# A nanobody against a Bacillales helix-turn-helix regulator

Target sequence: MSDLLIGRLIKELRKKKNITMVDFAKRIKISQPSLSKIESGRQEVSFSLLESICHEFGITRSHFFQMLERDSIYHQTSSALNFEEPVDANKEIEHKIGELVSKMTFEQKKALFTFLFSSSKE

Starting nanobody: QVQLVESGGRLVQTGGSLRLSCAASGDTFIIDAMGWFRQAPGKEREFVAAIRWISGITYYADSVAGRFTISRDNAKNTVALQMNSLKPEDTAIYYCAAKIWQQDGSLKNYWGQGTQVTVSS

Co-folded model of the target and the binder:
């Protein structure tokens, strides 16, 4: 994930909420110049700051990175641009995950939980 | 609810140019991608062009590559299709399409009603 794409998504989220840079910077406890650098990709976002940002937007860090990963892996297949059917892809993926988890052993579930939980820390 | 509204379709001469526009309105949380499809009479709808919203990376069907340019305006939630060197085989109804992230993490597809482009010889 590039700092440029992370910054662009943060800017899009802020604009959707109609929050100014000045106000948003205050909410996440950084200076407005730092926010400007972050949104333009000129400064990295720490994990703790990203959690604060996602909290302000009412989304999970997982959802944030889903949006970026989908945008960044488009080169692997043009099928990602299929508009043919109105598909609730998130619900479809959630259903498939549930099927996979139901077939897991306890040790597999434990490993999955550890992975997901540790990836949300730092 | 999300609505996509196309504009700009009209009659043009072979070799001419035309610019289509599409605006997304309503609950447009985060756009994943927007694009254009077209359907000529008696044919299946076919992909024309698309753009990823955050990265700005573009895709084109082989039949339009080098002649058509897709662009976006993030502030207006609009996508545009600049069509140059038009040919009679470009005659079709052009549909705007969008994939839009919902607040709950799901991804939904939306379609416009279409705009007619006719290229005369």
């Amino acid at each position: 994930m590039s700092d440029l794409l992370i910054g662009r998504l943060i800017k899009e989220l802020r604009k959707k909420k109609n929050i100014t840079m000045v106000d948003f910077a205050k909410r996440i406890k950084i200076s407005q110049p730092s926010l400007s650098k972050i949104e333009s990709g000129r400064q990295e976002v720490s994990f703790s700051l990203l959690e604060s940002i996602c909290h302000e937007f009412g989304i999970t860090r997982s959802h944030f990175f889903q949006m970026l990963e989908r945008d960044s892996i488009y080169h692997q297949t043009s099928s990602a641009l299929n508009f043919e059917e109105p598909v609730d892809a998130n619900k479809e993926i959630e259903h498939k995950i549930g099927e996979l988890v139901s077939k897991m052993t306890f040790e597999q579930k434990k490993a999955l939980f550890t992975f997901l939980f540790s990836s949300s820390k730092e | 609810q999300v609505q996509l509204v196309e504009s700009g379709g009209r009659l043009v001469q072979t070799g001419g140019s035309l610019r289509l526009s599409c605006a997304a309105s309503g609950d447009t949380f985060i756009i994943d991608a927007m694009g254009w499809f077209r359907q000529a009479p008696g044919k299946e709808r076919e992909f024309v062009a698309a753009i990823r919203w955050i990265s700005g990376i573009t895709y084109y069907a082989d039949s339009v590559a080098g002649r058509f340019t897709i662009s976006r305006d993030n502030a207006k939630n609009t996508v545009a299709l600049q069509m140059n060197s038009l040919k009679p085989e470009d005659t079709a109804i052009y549909y705007c399409a969008a994939k839009i992230w919902q607040q709950d993490g799901s991804l939904k597809n939306y379609w416009g009603q279409g705009t007619q482009v006719t290229v005369s010889s």

The target is a helix-turn-helix transcriptional regulator from Bacillales, possibly just one domain of it. The site covers a helical stretch from L5 to K17, a second region from F57 to H75, and a loop around F83. Residues are numbered sequentially along each chain, with no antibody numbering scheme.

All structures and binding outcomes here are computed, and none is measured. Each design applies its swaps to the baseline, the best nanobody so far, and is compared with it.

## The CDR2 and CDR3 loops

What happens when the starting nanobody takes S55N and I57D in CDR2, plus D104P in CDR3?

Predicted binding is far weaker. The nanobody's S55 hydrogen-bonds to the target's R8 and D71, while its I57 and D104 have no steady contacts. The variant cannot be placed with confidence, so its contacts are unknown. An aspartate at 57 might repel the target's D71, but the larger asparagine or the rigid proline could also be responsible.

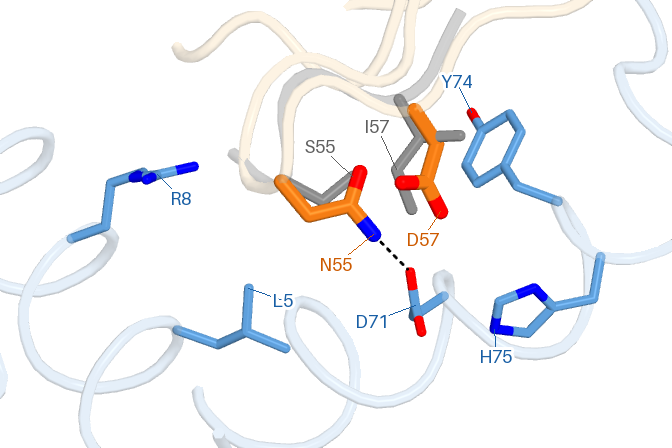
S55N and I57D near the target's R8, D71 and H75, with old side chains in gray, new ones in orange and target residues in blue. Only one of the repeated predictions is pictured each time, with dashes for its possible hydrogen bonds; only those that persist from model to model count as bonds in the text.

How does the nanobody fare with I54A and Y59M in CDR2, and N109Y in CDR3?

It is a much poorer predicted binder. In the baseline, I54 nestles against the target's L5, R8, L9, E12 and D71, Y59 leans on the target's L81, and N109 on its F83. No reliable complex emerges after the swaps. Alanine would remove most of the hydrophobic bulk at 54, a plausible cost, though this design does not separate it from the other changes.

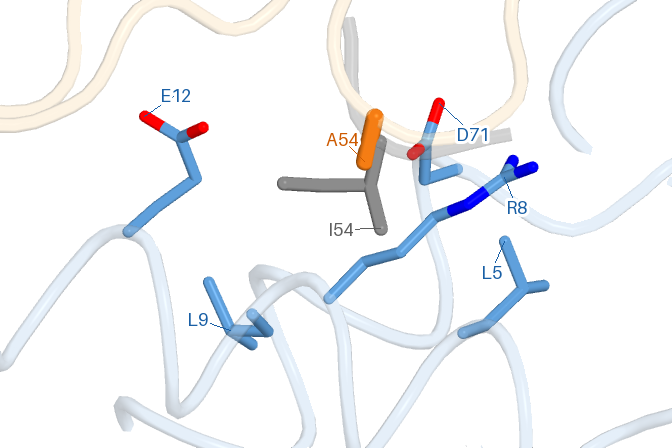
I54A beside the target's L5, R8, L9, E12 and D71.

What do R52L, I57S and N109T do together?

Predicted binding is about the same. The nanobody's R52 hydrogen-bonds to the backbone of the target's R70, but also brings two positive charges close together. Leucine gives up both the bond and the repulsion, and rests against the target's R70, D71 and Y74. The new S57 bonds to the target's D71, and T109 to the backbone of its F83. Meanwhile the nanobody's I30 and I54 lose some contacts, so gains and losses may cancel.

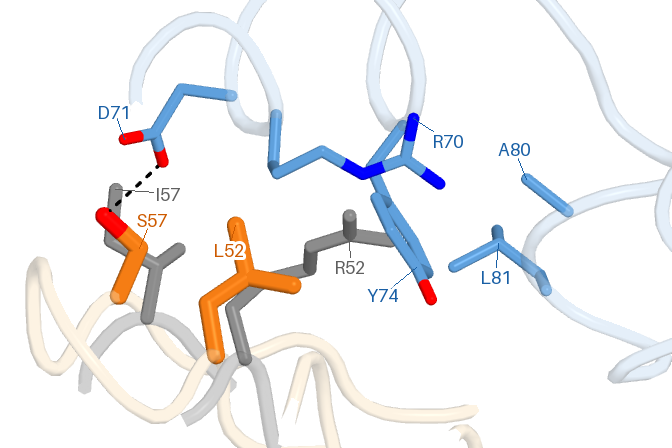
R52L and I57S with the target's R70, D71, Y74 and L81.

What comes of G35M in CDR1, with A98M and K99I in CDR3?

This design is predicted to bind worse. The nanobody's G35 and A98 only graze the target's F83, while K99 lies against the target's L81 and F83 and bonds to the backbone of N82. After the swaps the nanobody sits differently: M35 meets the target's Y74, I99 meets its I73, and M98 has no lasting partner. Hydrogen bonds to the target's D71 and E12 disappear, which suggests that the shift costs more than the new packing returns.

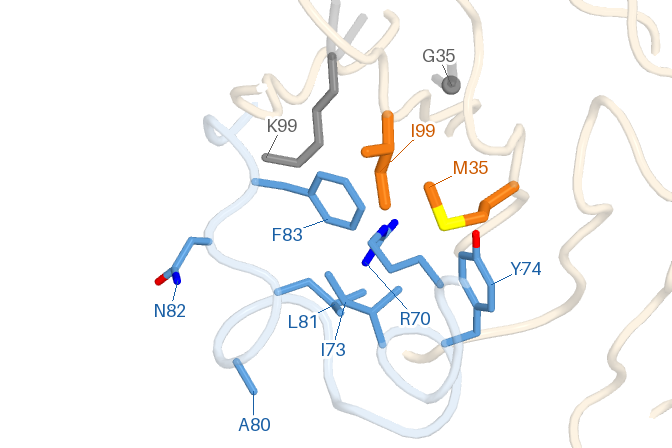
K99I and G35M among the target's I73, Y74, L81 and F83.

What about K99V, Q102T and Q103H, all in CDR3?

The design is expected to bind about as well as the baseline. Valine at 99 removes a positive charge near the target's R70 and still touches its F83, but gives up the contacts with L81 and N82. The nanobody's T102 keeps a backbone hydrogen bond to the target's H63. Its H103 merely brushes the target, where glutamine bonds to the backbone of the target's F57 and G58. Any relief from charge repulsion may be offset by these losses.

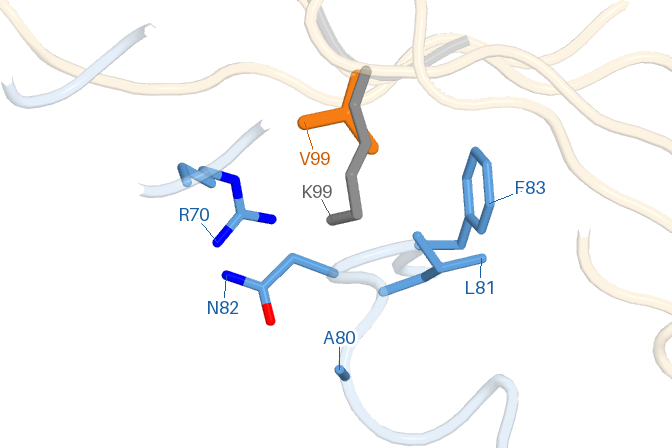
K99V with the target's R70, L81, N82 and F83.

Does D104K, a charge reversal in CDR3, change anything?

Predicted binding is essentially unchanged. Neither aspartate nor lysine makes a steady contact with the target, which probably explains why either charge is accepted here.

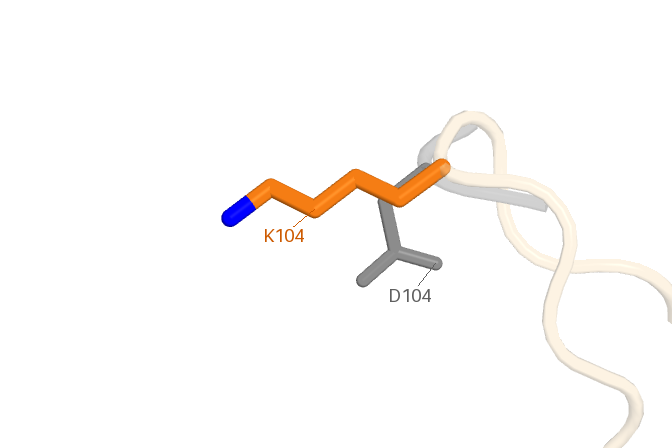
D104K, with no target residue near enough to be drawn.

What is the effect of I54Y in CDR2, with A98G and G105P in CDR3?

The nanobody is expected to be a far weaker binder. Its I54 fits against the target's L5 and L9 in the baseline, while A98 and G105 hardly reach the target. The variant has no dependable binding position. Tyrosine may be too large for the space at 54, although adding a glycine and a proline could equally disturb the shape of CDR3.

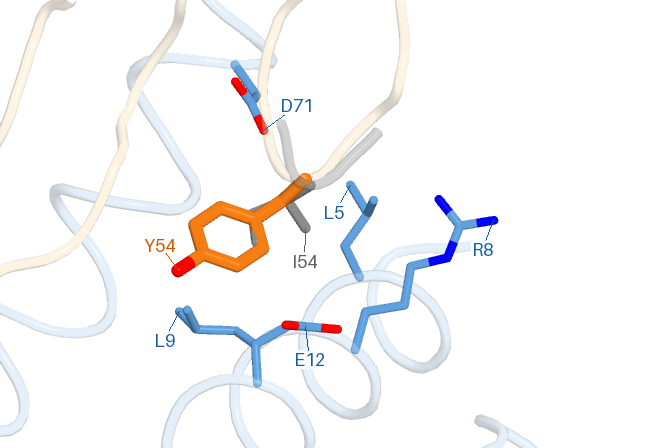
I54Y beside the target's L5, R8, L9, E12 and D71.

How does R52W in CDR2 work out alongside K99L and Q102G in CDR3?

The result is a better predicted binder, and it becomes the baseline. The nanobody's R52 and K99 both hold positive charge near the target's R70, and the swaps remove it. W52 spreads its broad ring over the target's R70, D71, Y74 and H75, and L99 stays against the target's F83. G102 retains the bond to the target's H63, which needs only backbone. The nanobody's I57 also comes to touch the target's H75.

Removing either positive charge in earlier designs brings no net gain. The benefit here may come from removing both, from the larger ring, or from the combination, and no one swap can take the credit.

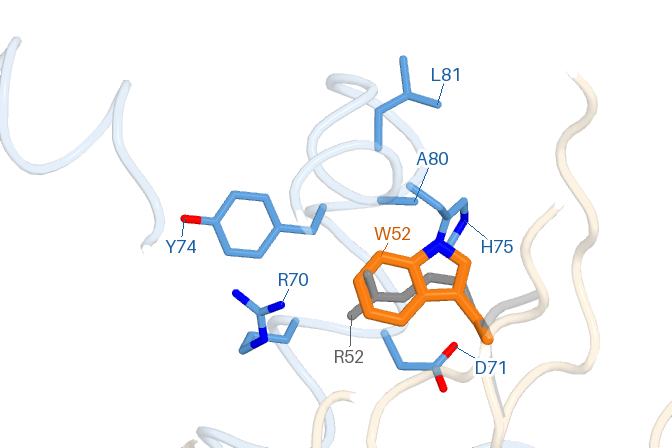
R52W with the target's R70, D71, Y74 and H75.

## Contacts around the target's D71, L9 and R70

What does I57H in CDR2 do on its own?

Predicted binding is stronger, and this swap is carried forward into the baseline. Isoleucine at 57 rests on the target's H75, whereas histidine both packs against the target's D71 and hydrogen-bonds to it. The nanobody's W52 also gains a bond to D71 and its L99 reaches the target's L81, although its S55 loses a backbone bond to D71. Histidine seems to suit this acidic neighbor by offering a hydrogen-bond donor on a flat ring. A bond alone may not suffice, since serine makes one in an earlier combination with no net gain.

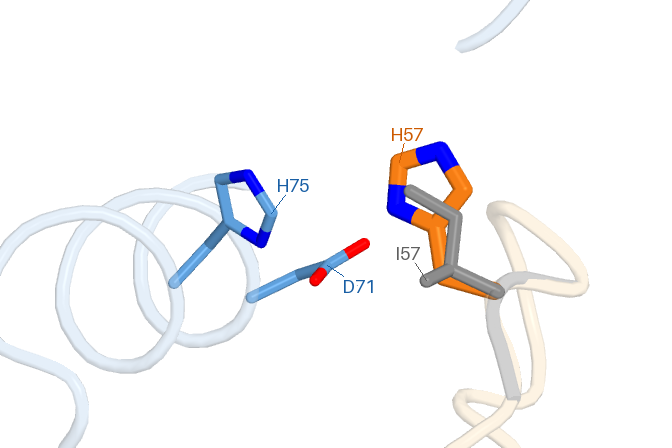
I57H next to the target's D71 and H75.

What follows from I54D alone?

The design is predicted to bind far worse. The nanobody's I54 packs against the target's L5, L9 and E12, with its backbone bonded to R8. With aspartate, no credible complex is found. The likely reason is that a charged group, costly to strip of water, replaces a hydrophobic one between leucines and close to the target's acidic E12.

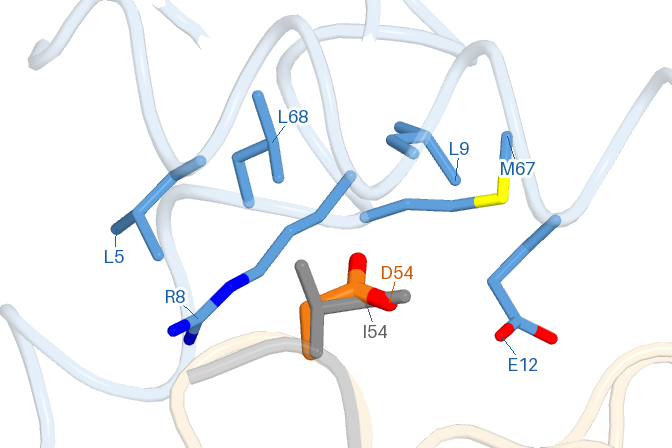
I54D laid onto the baseline's pose, with the target's L5, R8, L9, E12 and L68.

And D32L, in CDR1?

This is a much poorer predicted binder. The nanobody's D32 forms a salt bridge with the target's R70, which leucine cannot do, and the variant's placement is too uncertain to show new contacts. As this is the only swap, the result points to D32 as an important charge partner for that arginine.

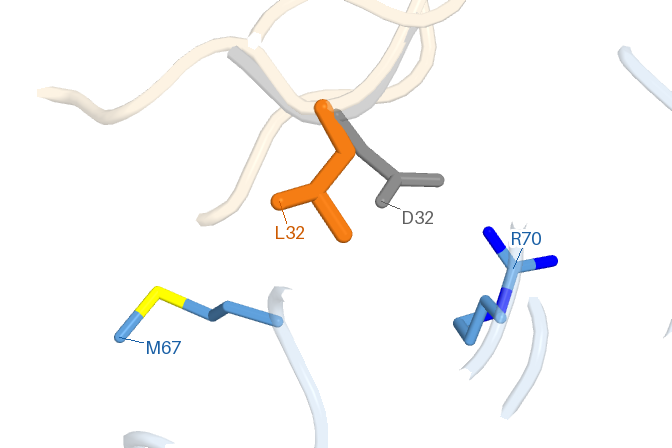
D32L laid onto the baseline's pose, with the target's M67 and R70.

## The target's F83 loop and the neighboring helices

Where do G35R, I54V and L107E, one in each CDR, leave the design?

They leave it a poorer predicted binder. In place of a glycine that scarcely meets the target, R35 hydrogen-bonds to the backbone of the target's L81, F83 and E84. V54 keeps hydrophobic contact with the target's L5 and L9. E107 trades leucine's packing on the target's R70 and V87 for a salt bridge to R70.

However, the nanobody's A33 and A50 lose the target's F83, and its W52 loses the bond to the target's D71. The new polar contacts apparently do not repay the lost fit. Both designs with a large residue at 35 fall short, hinting at crowding, but neither isolates it.

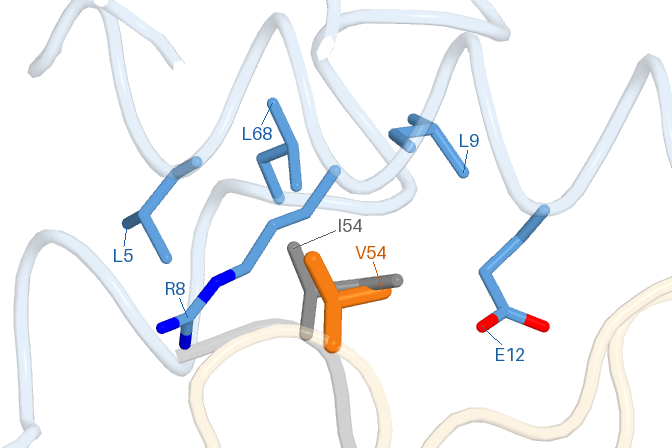
I54V beside the target's L5, R8, L9, E12 and L68.

What happens with A97G, at the base of CDR3?

Predicted binding is weaker. The methyl group of the nanobody's A97 presses on the target's F83, and glycine leaves only a faint contact. The nanobody's A50 also loses that ring, and its N109 loses a bond to the backbone of the target's E84. Even one methyl group appears to help seat the loop, though glycine's added flexibility may contribute too.

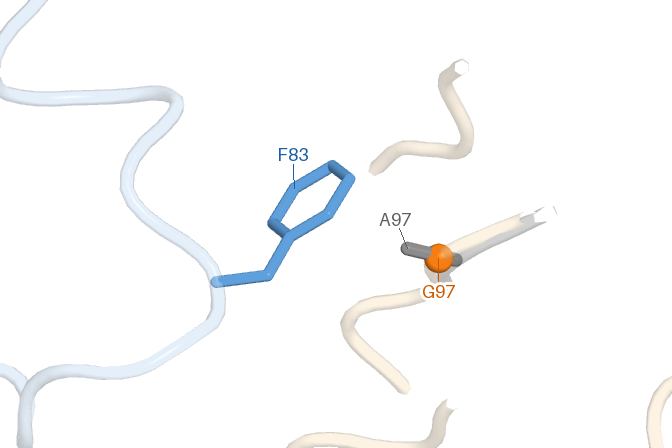
A97G next to the target's F83.

How do I30R, H57R and N109V, spread over the three CDRs, turn out?

The design is expected to be a much weaker binder. In the baseline, I30 lies against the target's L9, E12, L13 and M67, H57 bonds to the target's D71, and N109 bonds to the backbone of the target's F83 and E84. The variant has no trustworthy pose. Arginine at 30 would bring charge into a mostly hydrophobic patch, and valine at 109 has no side-chain hydrogen bonds to offer, but the blame cannot be divided among the swaps.

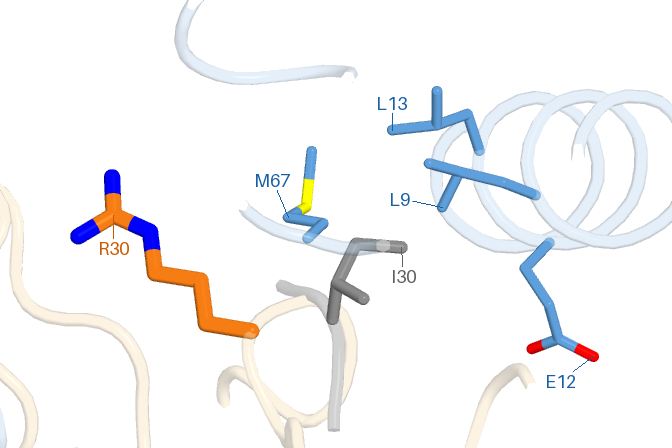
I30R laid onto the baseline's pose, with the target's L9, E12, L13 and M67.

What does I54E in CDR2 do by itself?

Predicted binding is far weaker. The nanobody loses the isoleucine that packs on the target's L5, L9 and E12, and it can no longer be confidently placed. Glutamate's extra reach over aspartate does not rescue it, despite the target's R8 nearby. Among the replacements tried at 54, only valine appears in a design with a clear pose, which suggests a need for a medium-sized aliphatic side chain.

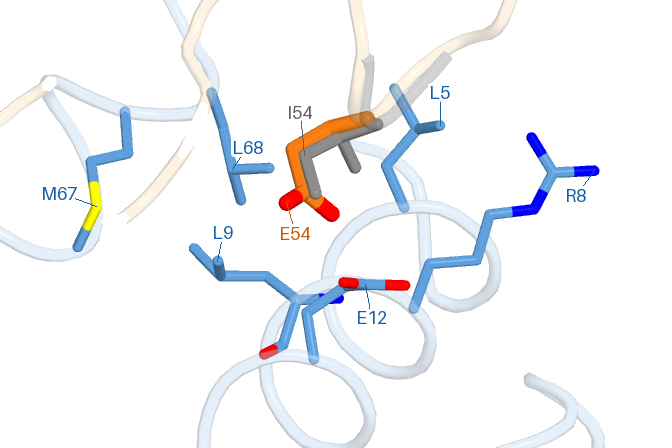
I54E laid onto the baseline's pose, with the target's L5, R8, L9, E12 and L68.

What results from A33G in CDR1, Y59A in CDR2 and L107K in CDR3?

The nanobody is predicted to bind much worse. Its A33 packs on the target's F83, whereas G33 only skims the target's L81. Position 59 makes slight contact before and after. The nanobody's L107 rests on the target's R70 and V87, but K107 finds no steady partner. The D32 salt bridge to the target's R70 also breaks, and W52 leaves that arginine. Lysine may be repelled by R70, though the smaller residues could also let the interface slip.

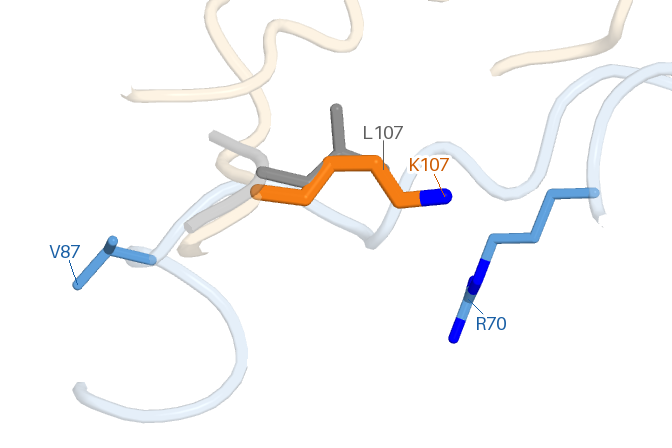
L107K with the target's R70 and V87.

## What the target wants

The best design carries R52W, I57H, K99L and Q102G. It is a better predicted binder than the starting nanobody, and its modelled interface is moderately confident.

Final nanobody: QVQLVESGGRLVQTGGSLRLSCAASGDTFIIDAMGWFRQAPGKEREFVAAIWWISGHTYYADSVAGRFTISRDNAKNTVALQMNSLKPEDTAIYYCAALIWGQDGSLKNYWGQGTQVTVSS

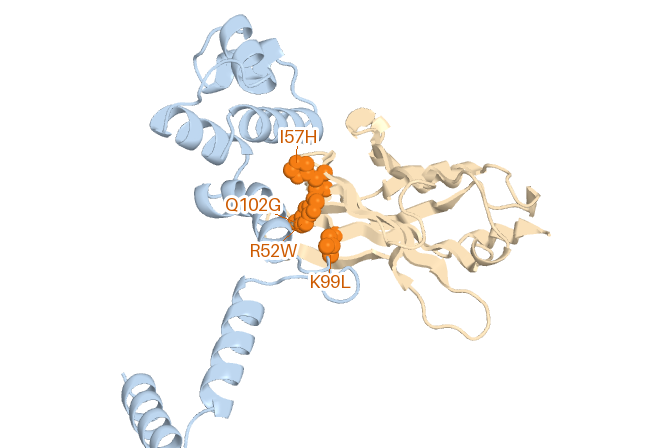
The whole final complex, with the target in pale blue, the nanobody in pale orange and the side chains that differ from the start as orange spheres.

The predictions favor isoleucine at nanobody position 54, against the target's L5 and L9, and disfavor acidic residues there. They also support keeping the hydrophobic I30 nearby, though that evidence comes from combined swaps.

Around the target's R70, they favor the salt bridge from D32 and uncharged packing from W52, L99 and L107, with positive charge best avoided. The nanobody's W101 also packs here but is untested. At the target's D71, they favor histidine at 57, joined by hydrogen bonds from S55 and W52.

The target's F83 sits among the nanobody's A33, F37, A50, A97, L99, N109 and W111. The predictions favor preserving that fit, keeping the methyl group at 97 and probably avoiding bulk at 35. Position 104, clear of the target, accepts either charge.